Designing a minibinder for hydroxymyristoyl-ACP dehydratase

How can a small helical protein cover a nonpolar patch while satisfying the backbone groups and charged side chains around it? Burying hydrocarbon is generally favorable, but polar groups that lose their water need new partners. This is the problem posed by a site on the target, hydroxymyristoyl-ACP dehydratase from Nitrospirota.

Target sequence: MNTIRREIAACMTDLTESNHVLTSHFTFPDDFVGFQGHFPARKILPGVCQIQCVRFMLERWSTRTVALKEIVGAKYFAPIVPSEQVTCTCKEVRDTSEIFVLKAVLTKGEQKISEIKLKVRFVENNAEQ

Starting binder: MKRVKKIIKLIIDFIEENKIYDIKSIKMLLKASFYDPEEQKELKKLISVLNKLYRQKNENFIFKFILYLEKILNE

The predicted pose of the binder on its target:
């Protein structure tokens, strides 16, 4: 069972691809698993959940499993709070079985929230997609 | 703190699901998840423990680190 994957999938909308850039939107409800244990006025999405969002975008777009090889970088500039729609843009995405590095940027309007750089590889699987 | 424990649970699940075994990625995951100023003391403790386990040259230091994290969850 993968509760975090299911909850993130429910938060993701409008996945699109153009010129090797993936874009999707996320809105996290007040009861999202990543906010548990917080005071109501301080619900802030942890970075581990943001990295999971990038991974799910890649898996949903490619219909393949993503093997995460390295978390190359993660920078945070602003918090993500419940009910706000954020946009995640993954650049330098490659449709390949070889290892590659992508850069994901999360934004709210023009405000940069975070930058995540991952080294990944797509793997073939037989799982239903 | 209840928030710290919830984040630690998410980190354990992430490490085990993605089979992350390099110390640099673990440090990045910890830093990414504990960026609130009130969480910086806990972050420093976690990184210190991770570094100590790594310096012991134990091939299963990630396993020992996960056991340490699980101990925190049971407090």
């Amino acid at each position: 069972m993968n509760t975090i994957r299911r909850e993130i999938a429910a938060c993701m909308t409008d996945l699109t691809e153009s010129n090797h850039v993936l874009t999707s939107h996320f809105t996290f409800p007040d009861d999202f698993v990543g906010f548990q244990g917080h005071f109501p006025a301080r619900k802030i999405l942890p970075g581990v959940c943001q990295i999971q969002c990038v991974r799910f975008m890649l898996e949903r777009w490619s219909t393949r499993t993503v093997a995460l090889k390295e978390i190359v970088g993660a920078k945070y500039f602003a918090p993500i709070v419940p009910s706000e729609q954020v946009t995640c843009t993954c650049k330098e995405v490659r449709d390949t079985s070889e290892i590659f590095v992508l850069k994901a940027v999360l934004t709210k309007g023009e405000q940069k929230i975070s930058e995540i750089k991952l080294k990944v590889r797509f793997v073939e699987n037989n799982a239903e997609q | 703190m209840k928030r710290v424990k919830k984040i630690i649970k998410l980190i354990i699940d992430f490490i085990e699901e993605n089979k992350i075994y390099d110390i640099k990625s673990i440090k990045m995951l910890l830093k990414a998840s504990f960026y609130d100023p009130e969480e910086q003391k806990e972050l420093k403790k976690l990184i210190s423990v991770l570094n100590k386990l790594y310096r012991q040259k134990n091939e299963n230091f990630i396993f020992k680190f996960i056991l340490y994290l699980e101990k925190i969850l049971n407090e």

Every structure and effect on binding here comes from a computational model, and none is measured. Each variant alters the binder and is compared with the baseline, the best design so far.

1. Q: What follows from changing isoleucine 20 to threonine in the loop between the binder's first two helices? A: Predicted binding is about the same, and the baseline stays. Ile20 only brushes target Leu68 and Ile71, and Thr20 still grazes Leu68, so the more polar side chain probably gives up little.

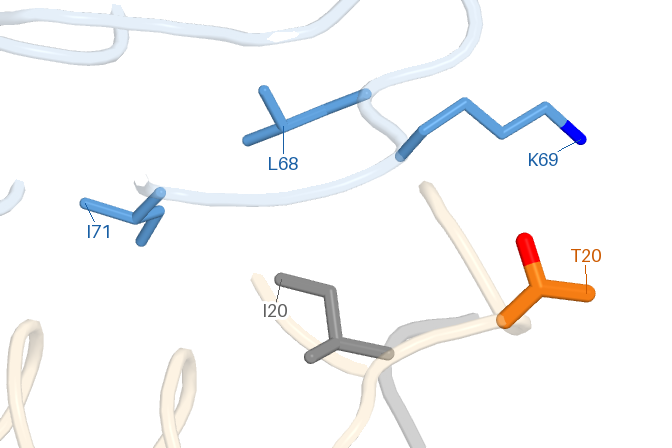
Isoleucine 20 to threonine, with the old side chain gray, the new one orange, and target Leu68, Lys69 and Ile71 blue. The close-ups each come from a single predicted structure, whose polar contacts are dashed; only those that persist from model to model count as bonds in the text.

2. Q: How does serine 25 to glutamine, in the second helix, fare? A: It gives a poorer predicted binder and is dropped. Both residues hydrogen-bond to the backbone of target Ile71, but glutamine rests against target Glu70 instead of Ile71. Binder Ser33 also loses its hydrogen bond to the target Val48 backbone, suggesting that the longer side chain shifts the helix.

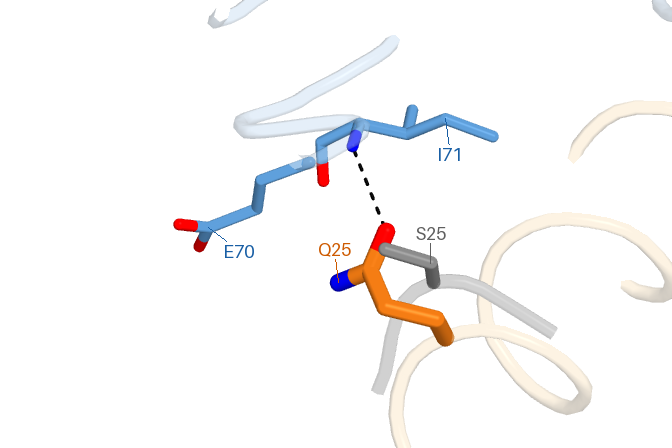
Serine 25 to glutamine, beside target Glu70 and Ile71.

3. Q: What about serine 33 to tyrosine, farther along that helix? A: The predicted loss is large, so serine stays. Ser33 nestles against target Val48 and hydrogen-bonds to its backbone. With tyrosine, the model cannot place the binder reliably, perhaps because the ring does not fit.

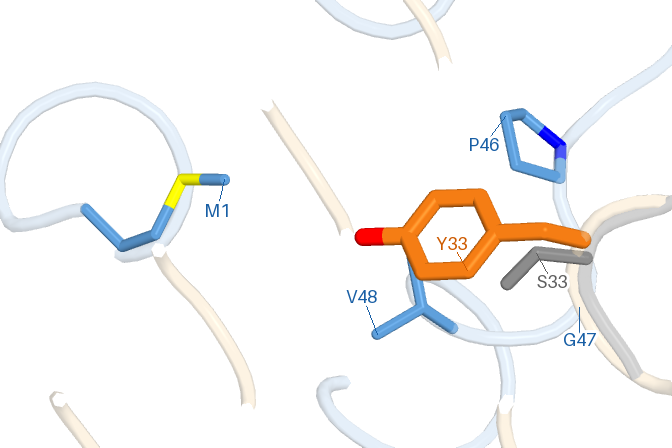
Serine 33 to tyrosine, with target Pro46, Gly47 and Val48.

4. Q: What does phenylalanine 14 to leucine do in the first helix? A: It is predicted to stabilize the complex and enters the baseline. Phe14 touches target Val48, Ile51, Gln52 and Leu68, of which leucine keeps Val48 and Leu68. Binder Ile11 now reaches target Val48, and binder Asn18 hydrogen-bonds to the target Leu68 backbone, although binder Ser25 loses some packing. The smaller side chain may let the helix settle better.

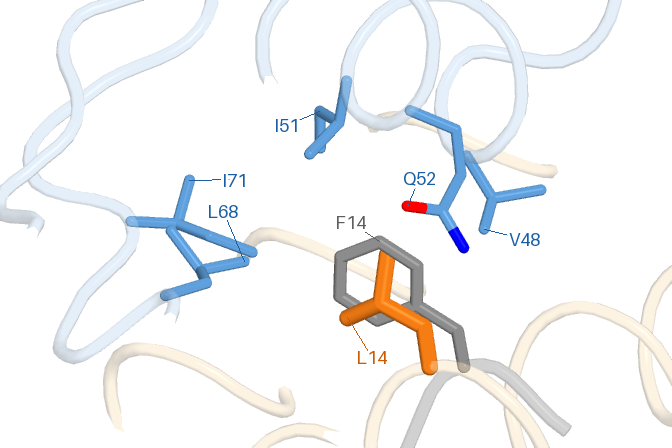
Phenylalanine 14 to leucine, among target Val48, Ile51, Gln52 and Leu68.

5. Q: What happens when leucine 14 to methionine accompanies glutamate 17 to lysine? A: This variant is far less likely to bind, by the model, and is discarded. Met14 meets target Val48, Ile51 and Gln52 but leaves Leu68. Glu17 forms salt bridges with target Arg5 and Arg55 and hydrogen-bonds to Asn2, whereas lysine merely skims Asn2. Charge reversal is a plausible cause, though the pairing prevents assigning blame.

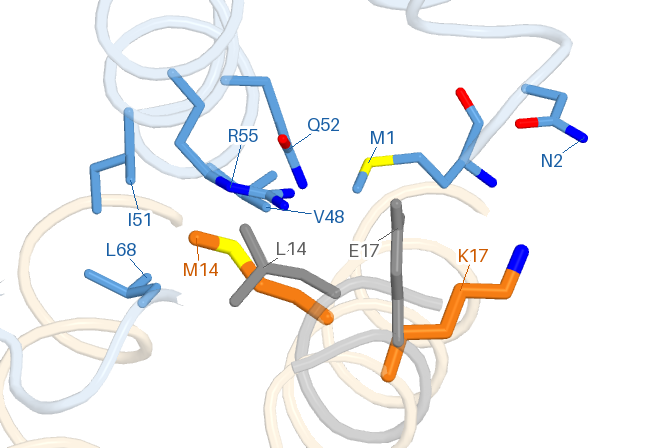
Leucine 14 to methionine and glutamate 17 to lysine, with target Asn2, Val48, Ile51, Gln52 and Arg55.

6. Q: How does leucine 10 to asparagine, in the first helix, affect the complex? A: It is predicted to destabilize it greatly, and leucine is retained. Leu10 lies against target Ile4 and Val48, while the variant has no dependable modelled position. A polar amide probably suits these nonpolar neighbors poorly.

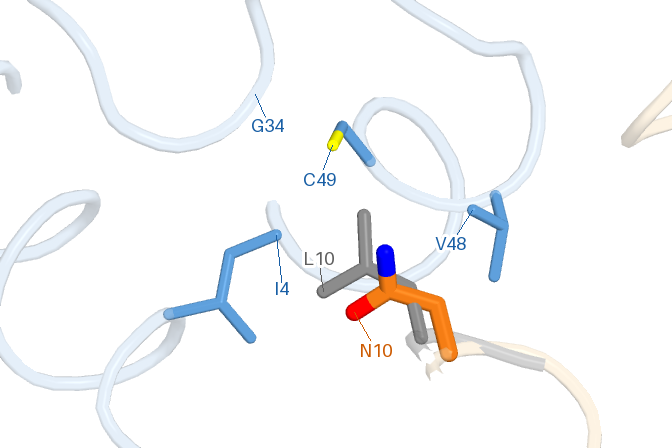
Leucine 10 to asparagine, near target Ile4, Gly34, Val48 and Cys49.

7. Q: What comes of two loop changes, isoleucine 20 to phenylalanine and tyrosine 35 to tryptophan? A: They bring a predicted loss, and neither is kept. Phe20 extends beyond target Leu68 to Lys69 and Ile71. Trp35 keeps target Ile44 and reaches Ala78 and Pro79, but gives up tyrosine's contact with target Pro46 and its hydrogen bond to the Leu45 backbone. The added packing may not offset this, but either change could be responsible.

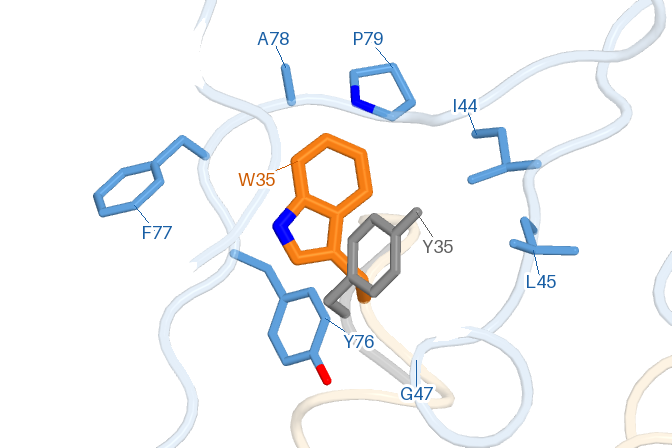
Tyrosine 35 to tryptophan, with target Ile44, Leu45, Ala78 and Pro79.

8. Q: What is the effect of glutamate 17 to glycine? A: The result is a much poorer predicted binder, so glutamate remains. The salt bridges to target Arg5 and Arg55 and the hydrogen bond to Asn2 disappear, with no lasting replacement. This suggests that the acid matters, although glycine may also weaken the first helix.

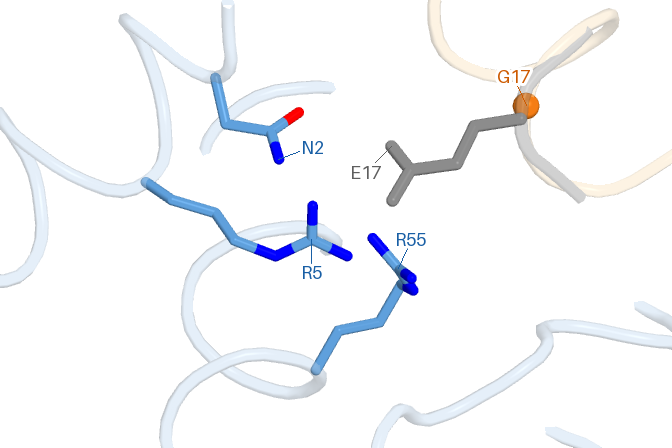
Glutamate 17 to glycine, with target Asn2, Arg5 and Arg55.

9. Q: How do asparagine 18 to threonine and serine 33 to aspartate fare together? A: They yield a predicted gain, and both join the baseline. In the first helix, Thr18 replaces asparagine's hydrogen bond to target Arg55 with packing, stays against target Leu68, and bonds to it backbone to backbone. Asp33 touches target Pro46 and hydrogen-bonds to the backbone of Gly47 as well as Val48, while binder Ala32 loses its bond to that glycine and binder Arg3 its bond to target Ile44. A carboxylate suits backbone NH groups, but neither change can be credited alone.

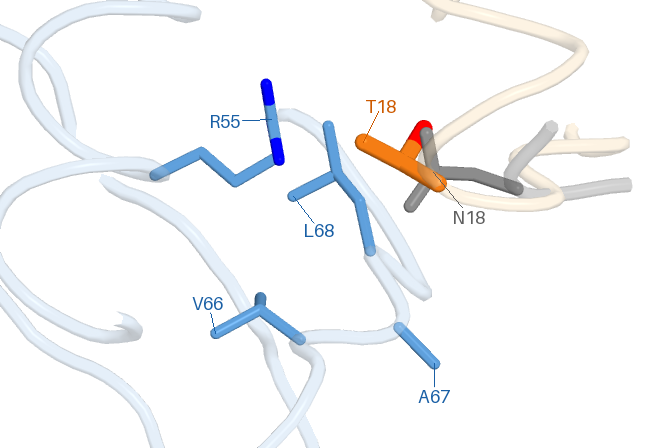
Asparagine 18 to threonine, beside target Arg55, Val66, Ala67 and Leu68.

10. Q: What does aspartate 22 to serine do in the connecting loop? A: It causes a large predicted loss and is rejected. Asp22 sits near the similarly charged target Glu70, and serine makes no persistent contact. Removing a repulsion would be expected to help, so the local contacts do not explain the result. Elsewhere, some packing shifts and binder Thr18 loses its backbone bond to target Leu68, hinting at an effect on loop shape.

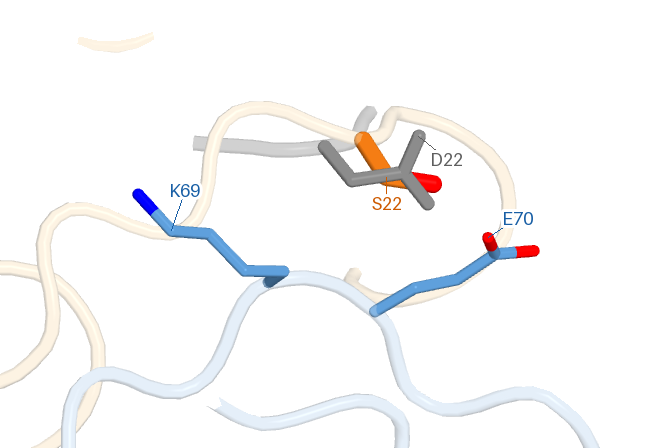
Aspartate 22 to serine, near target Lys69 and Glu70.

11. Q: And alanine 32 to isoleucine, in the second helix? A: By the model, the variant is less likely to bind, so alanine stays. Isoleucine preserves the contact with target Tyr76 and adds Gly47. No lost contact accounts for the outcome, though the branched side chain may crowd the target backbone.

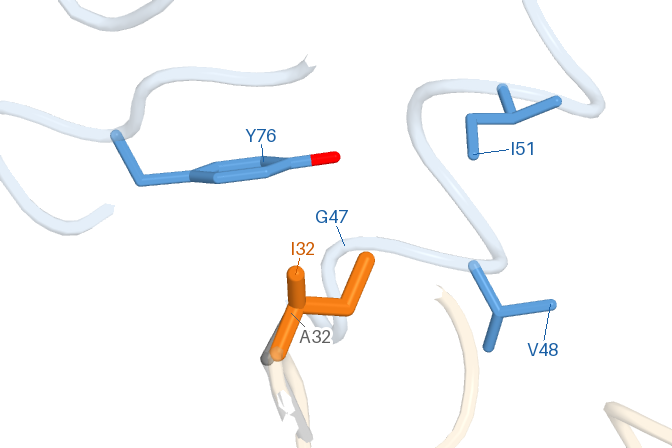
Alanine 32 to isoleucine, with target Gly47, Val48, Ile51 and Tyr76.

12. Q: What follows from methionine 28 to isoleucine, one turn earlier? A: The prediction is essentially unchanged, as is the baseline. Methionine spans target Ile71 and Gly73, while isoleucine reaches only Ile71, and binder Glu17 gains a hydrogen bond to target Asn2. The glycine contact appears dispensable.

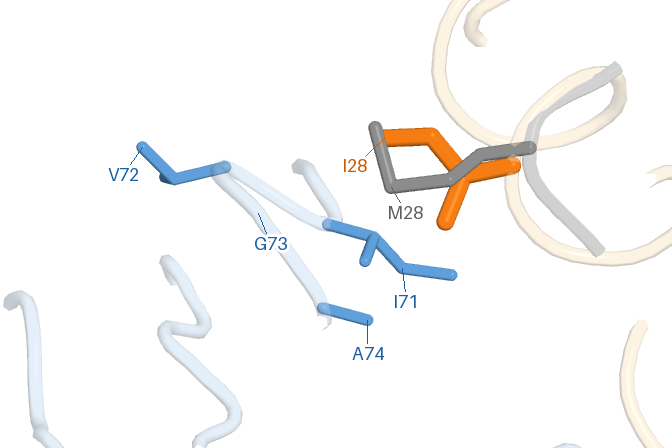
Methionine 28 to isoleucine, alongside target Ile71, Val72 and Gly73.

13. Q: How does tyrosine 35 to serine turn out? A: It is predicted to destabilize the complex and is set aside. In this baseline, Tyr35 only grazes target Ile44, and serine finds no regular partner. So faint a contact does little to explain the difference.

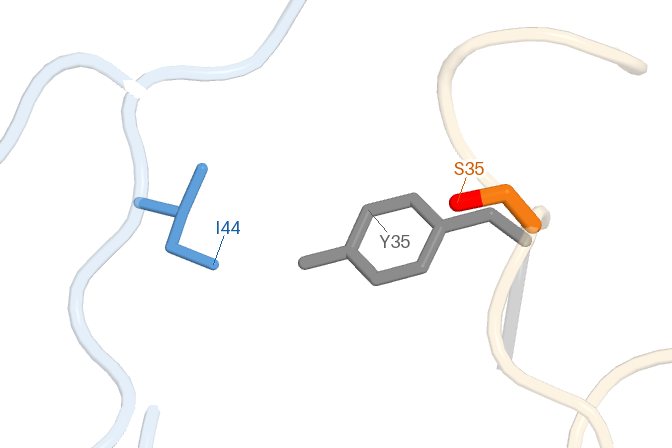
Tyrosine 35 to serine, near target Ile44.

14. Q: What happens with isoleucine 20 to leucine? A: This is a better predicted binder and becomes the baseline. Ile20 by now touches target Leu68, Glu70 and Ile71, whereas leucine touches only Leu68. Farther away, binder Arg3 gains contact with target Gly37, and binder Glu17 hydrogen-bonds to target Asn2. The benefit may therefore lie in how the whole binder sits.

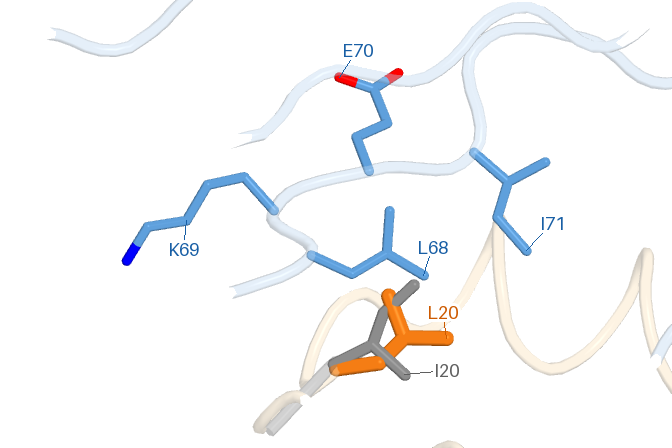
Isoleucine 20 to leucine, with target Leu68, Lys69, Glu70 and Ile71.

15. Q: What results from leucine 10 to tyrosine with threonine 18 to leucine? A: A large predicted loss rules out the pair. Tyr10 keeps target Val48 and Cys49, adds Ile4 and Gly34, and hydrogen-bonds to the target Val33 backbone. Leu18 preserves threonine's contacts. However, binder Lys6, Ile11 and Leu14 lose contact with target Gln36, Val48 and Gln52, respectively, so the bulkier pair may displace the first helix.

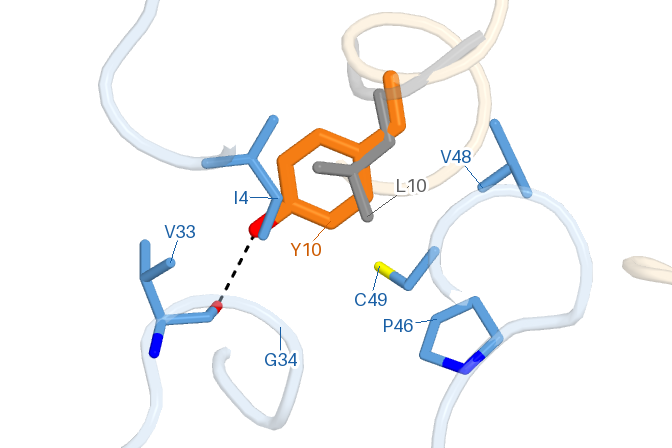
Leucine 10 to tyrosine, among target Ile4, Val33, Gly34, Val48 and Cys49.

16. Q: What about arginine 3 to tyrosine with threonine 18 to valine, at opposite ends of the first helix? A: The model finds this variant far less likely to bind, and the baseline stands. Tyr3 stays against target Gly37 but trades arginine's packing and hydrogen bond with target His38 for contact with Phe39. Val18 still touches target Arg55 and Leu68 but lacks the backbone bond. Either missing bond could contribute.

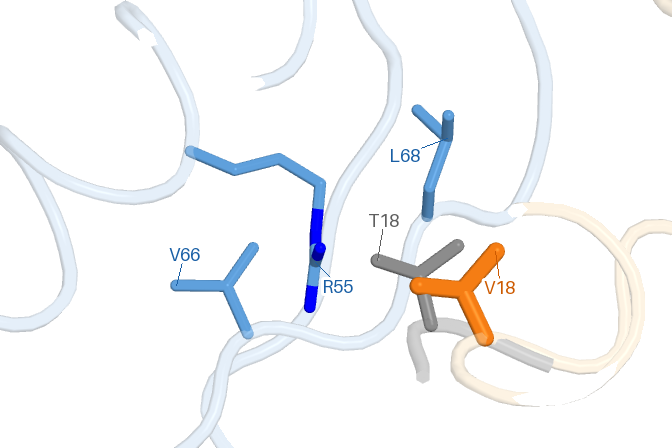
Threonine 18 to valine, beside target Arg55, Val66 and Leu68.

17. Q: How does leucine 10 to tryptophan fare? A: It makes a poorer predicted binder and is not adopted. Beyond leucine's target partners Val48 and Cys49, the ring reaches Ile4, Val33, Gly34 and Pro46. Yet binder Arg3 and Glu17 lose their hydrogen bonds to target His38 and Asn2, respectively. Extra bulk here seems to disturb the fit elsewhere.

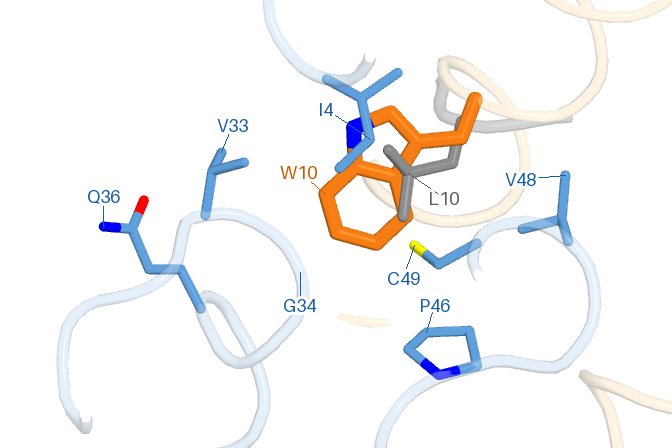
Leucine 10 to tryptophan, among target Ile4, Val33, Gly34, Pro46, Val48 and Cys49.

18. Q: What does lysine 19 to glycine do in the connecting loop? A: Predicted binding holds roughly level, and lysine stays. Either residue makes only glancing contact with target Leu68, so the side chain probably adds little, though binder Lys2 does lose contact with target Gly37.

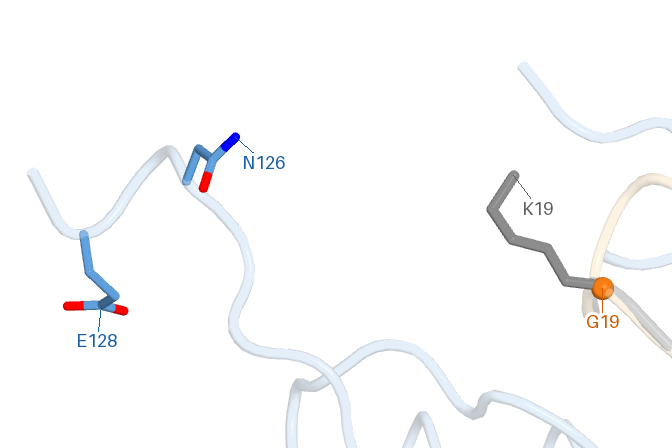
Lysine 19 to glycine, with target Asn126 and Glu128.

19. Q: What comes of leucine 14 to serine with tyrosine 35 to methionine? A: The pair is predicted to destabilize the complex severely and is discarded. Leu14 nestles among target Val48, Ile51, Gln52 and Leu68, while Tyr35 only brushes target His38 and Ile44. The variant cannot be positioned with confidence. Losing the central nonpolar side chain is a likely cause, but it is not tested alone.

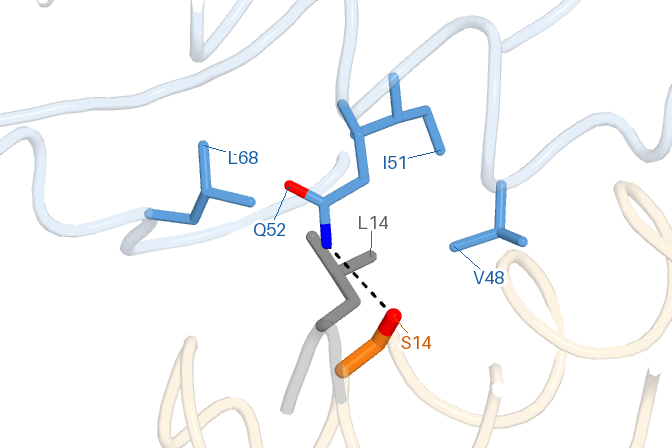
Leucine 14 to serine, among target Val48, Ile51, Gln52 and Leu68.

The best design overall carries phenylalanine 14 to leucine, asparagine 18 to threonine, isoleucine 20 to leucine and serine 33 to aspartate. It is a far better predicted binder than the start, with a confidently modelled interface.

Final binder: MKRVKKIIKLIIDLIEETKLYDIKSIKMLLKADFYDPEEQKELKKLISVLNKLYRQKNENFIFKFILYLEKILNE

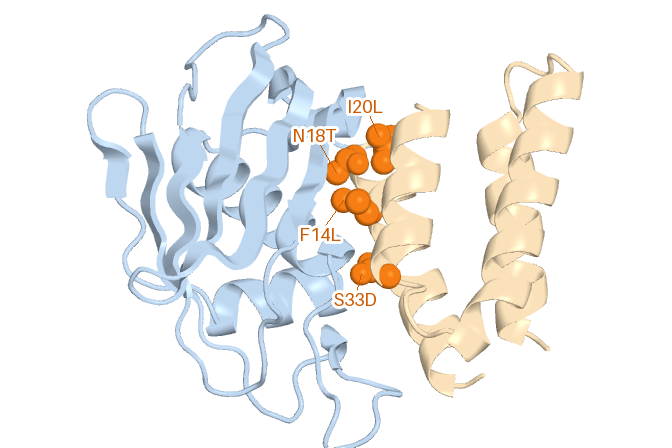
The final complex, with the target pale blue, the binder pale orange, and side chains that differ from the start as orange spheres.

For this target, the predictions favor a nonpolar center of moderately sized side chains. Binder Leu10, Ile11, Leu14 and Leu29 gather around target Val48, and leucine is the best residue tried at positions 10 and 14. It is also preferred at binder position 20, against target Leu68.

Around that center, the predictions favor matched polar groups: binder Glu17 facing target Arg55, a small Ser25 bonding to the target Ile71 backbone, and the jointly introduced Thr18 and Asp33, which meet the target backbone at Leu68 and at Gly47 and Val48, respectively. Binder Arg3 bonds to target His38 and binder Asp36 pairs with target Arg42, though neither is tested alone. Binder Asp22 and Tyr35 are both preferred to serine, for reasons their contacts leave unclear.

The predictions argue against removing the binder's acid at 17, placing asparagine or a large ring at 10, and putting bulky side chains at 25, 32 or 33. A residue that touches more of this target often accompanies a poorer predicted binder, so each change is best judged across the whole interface.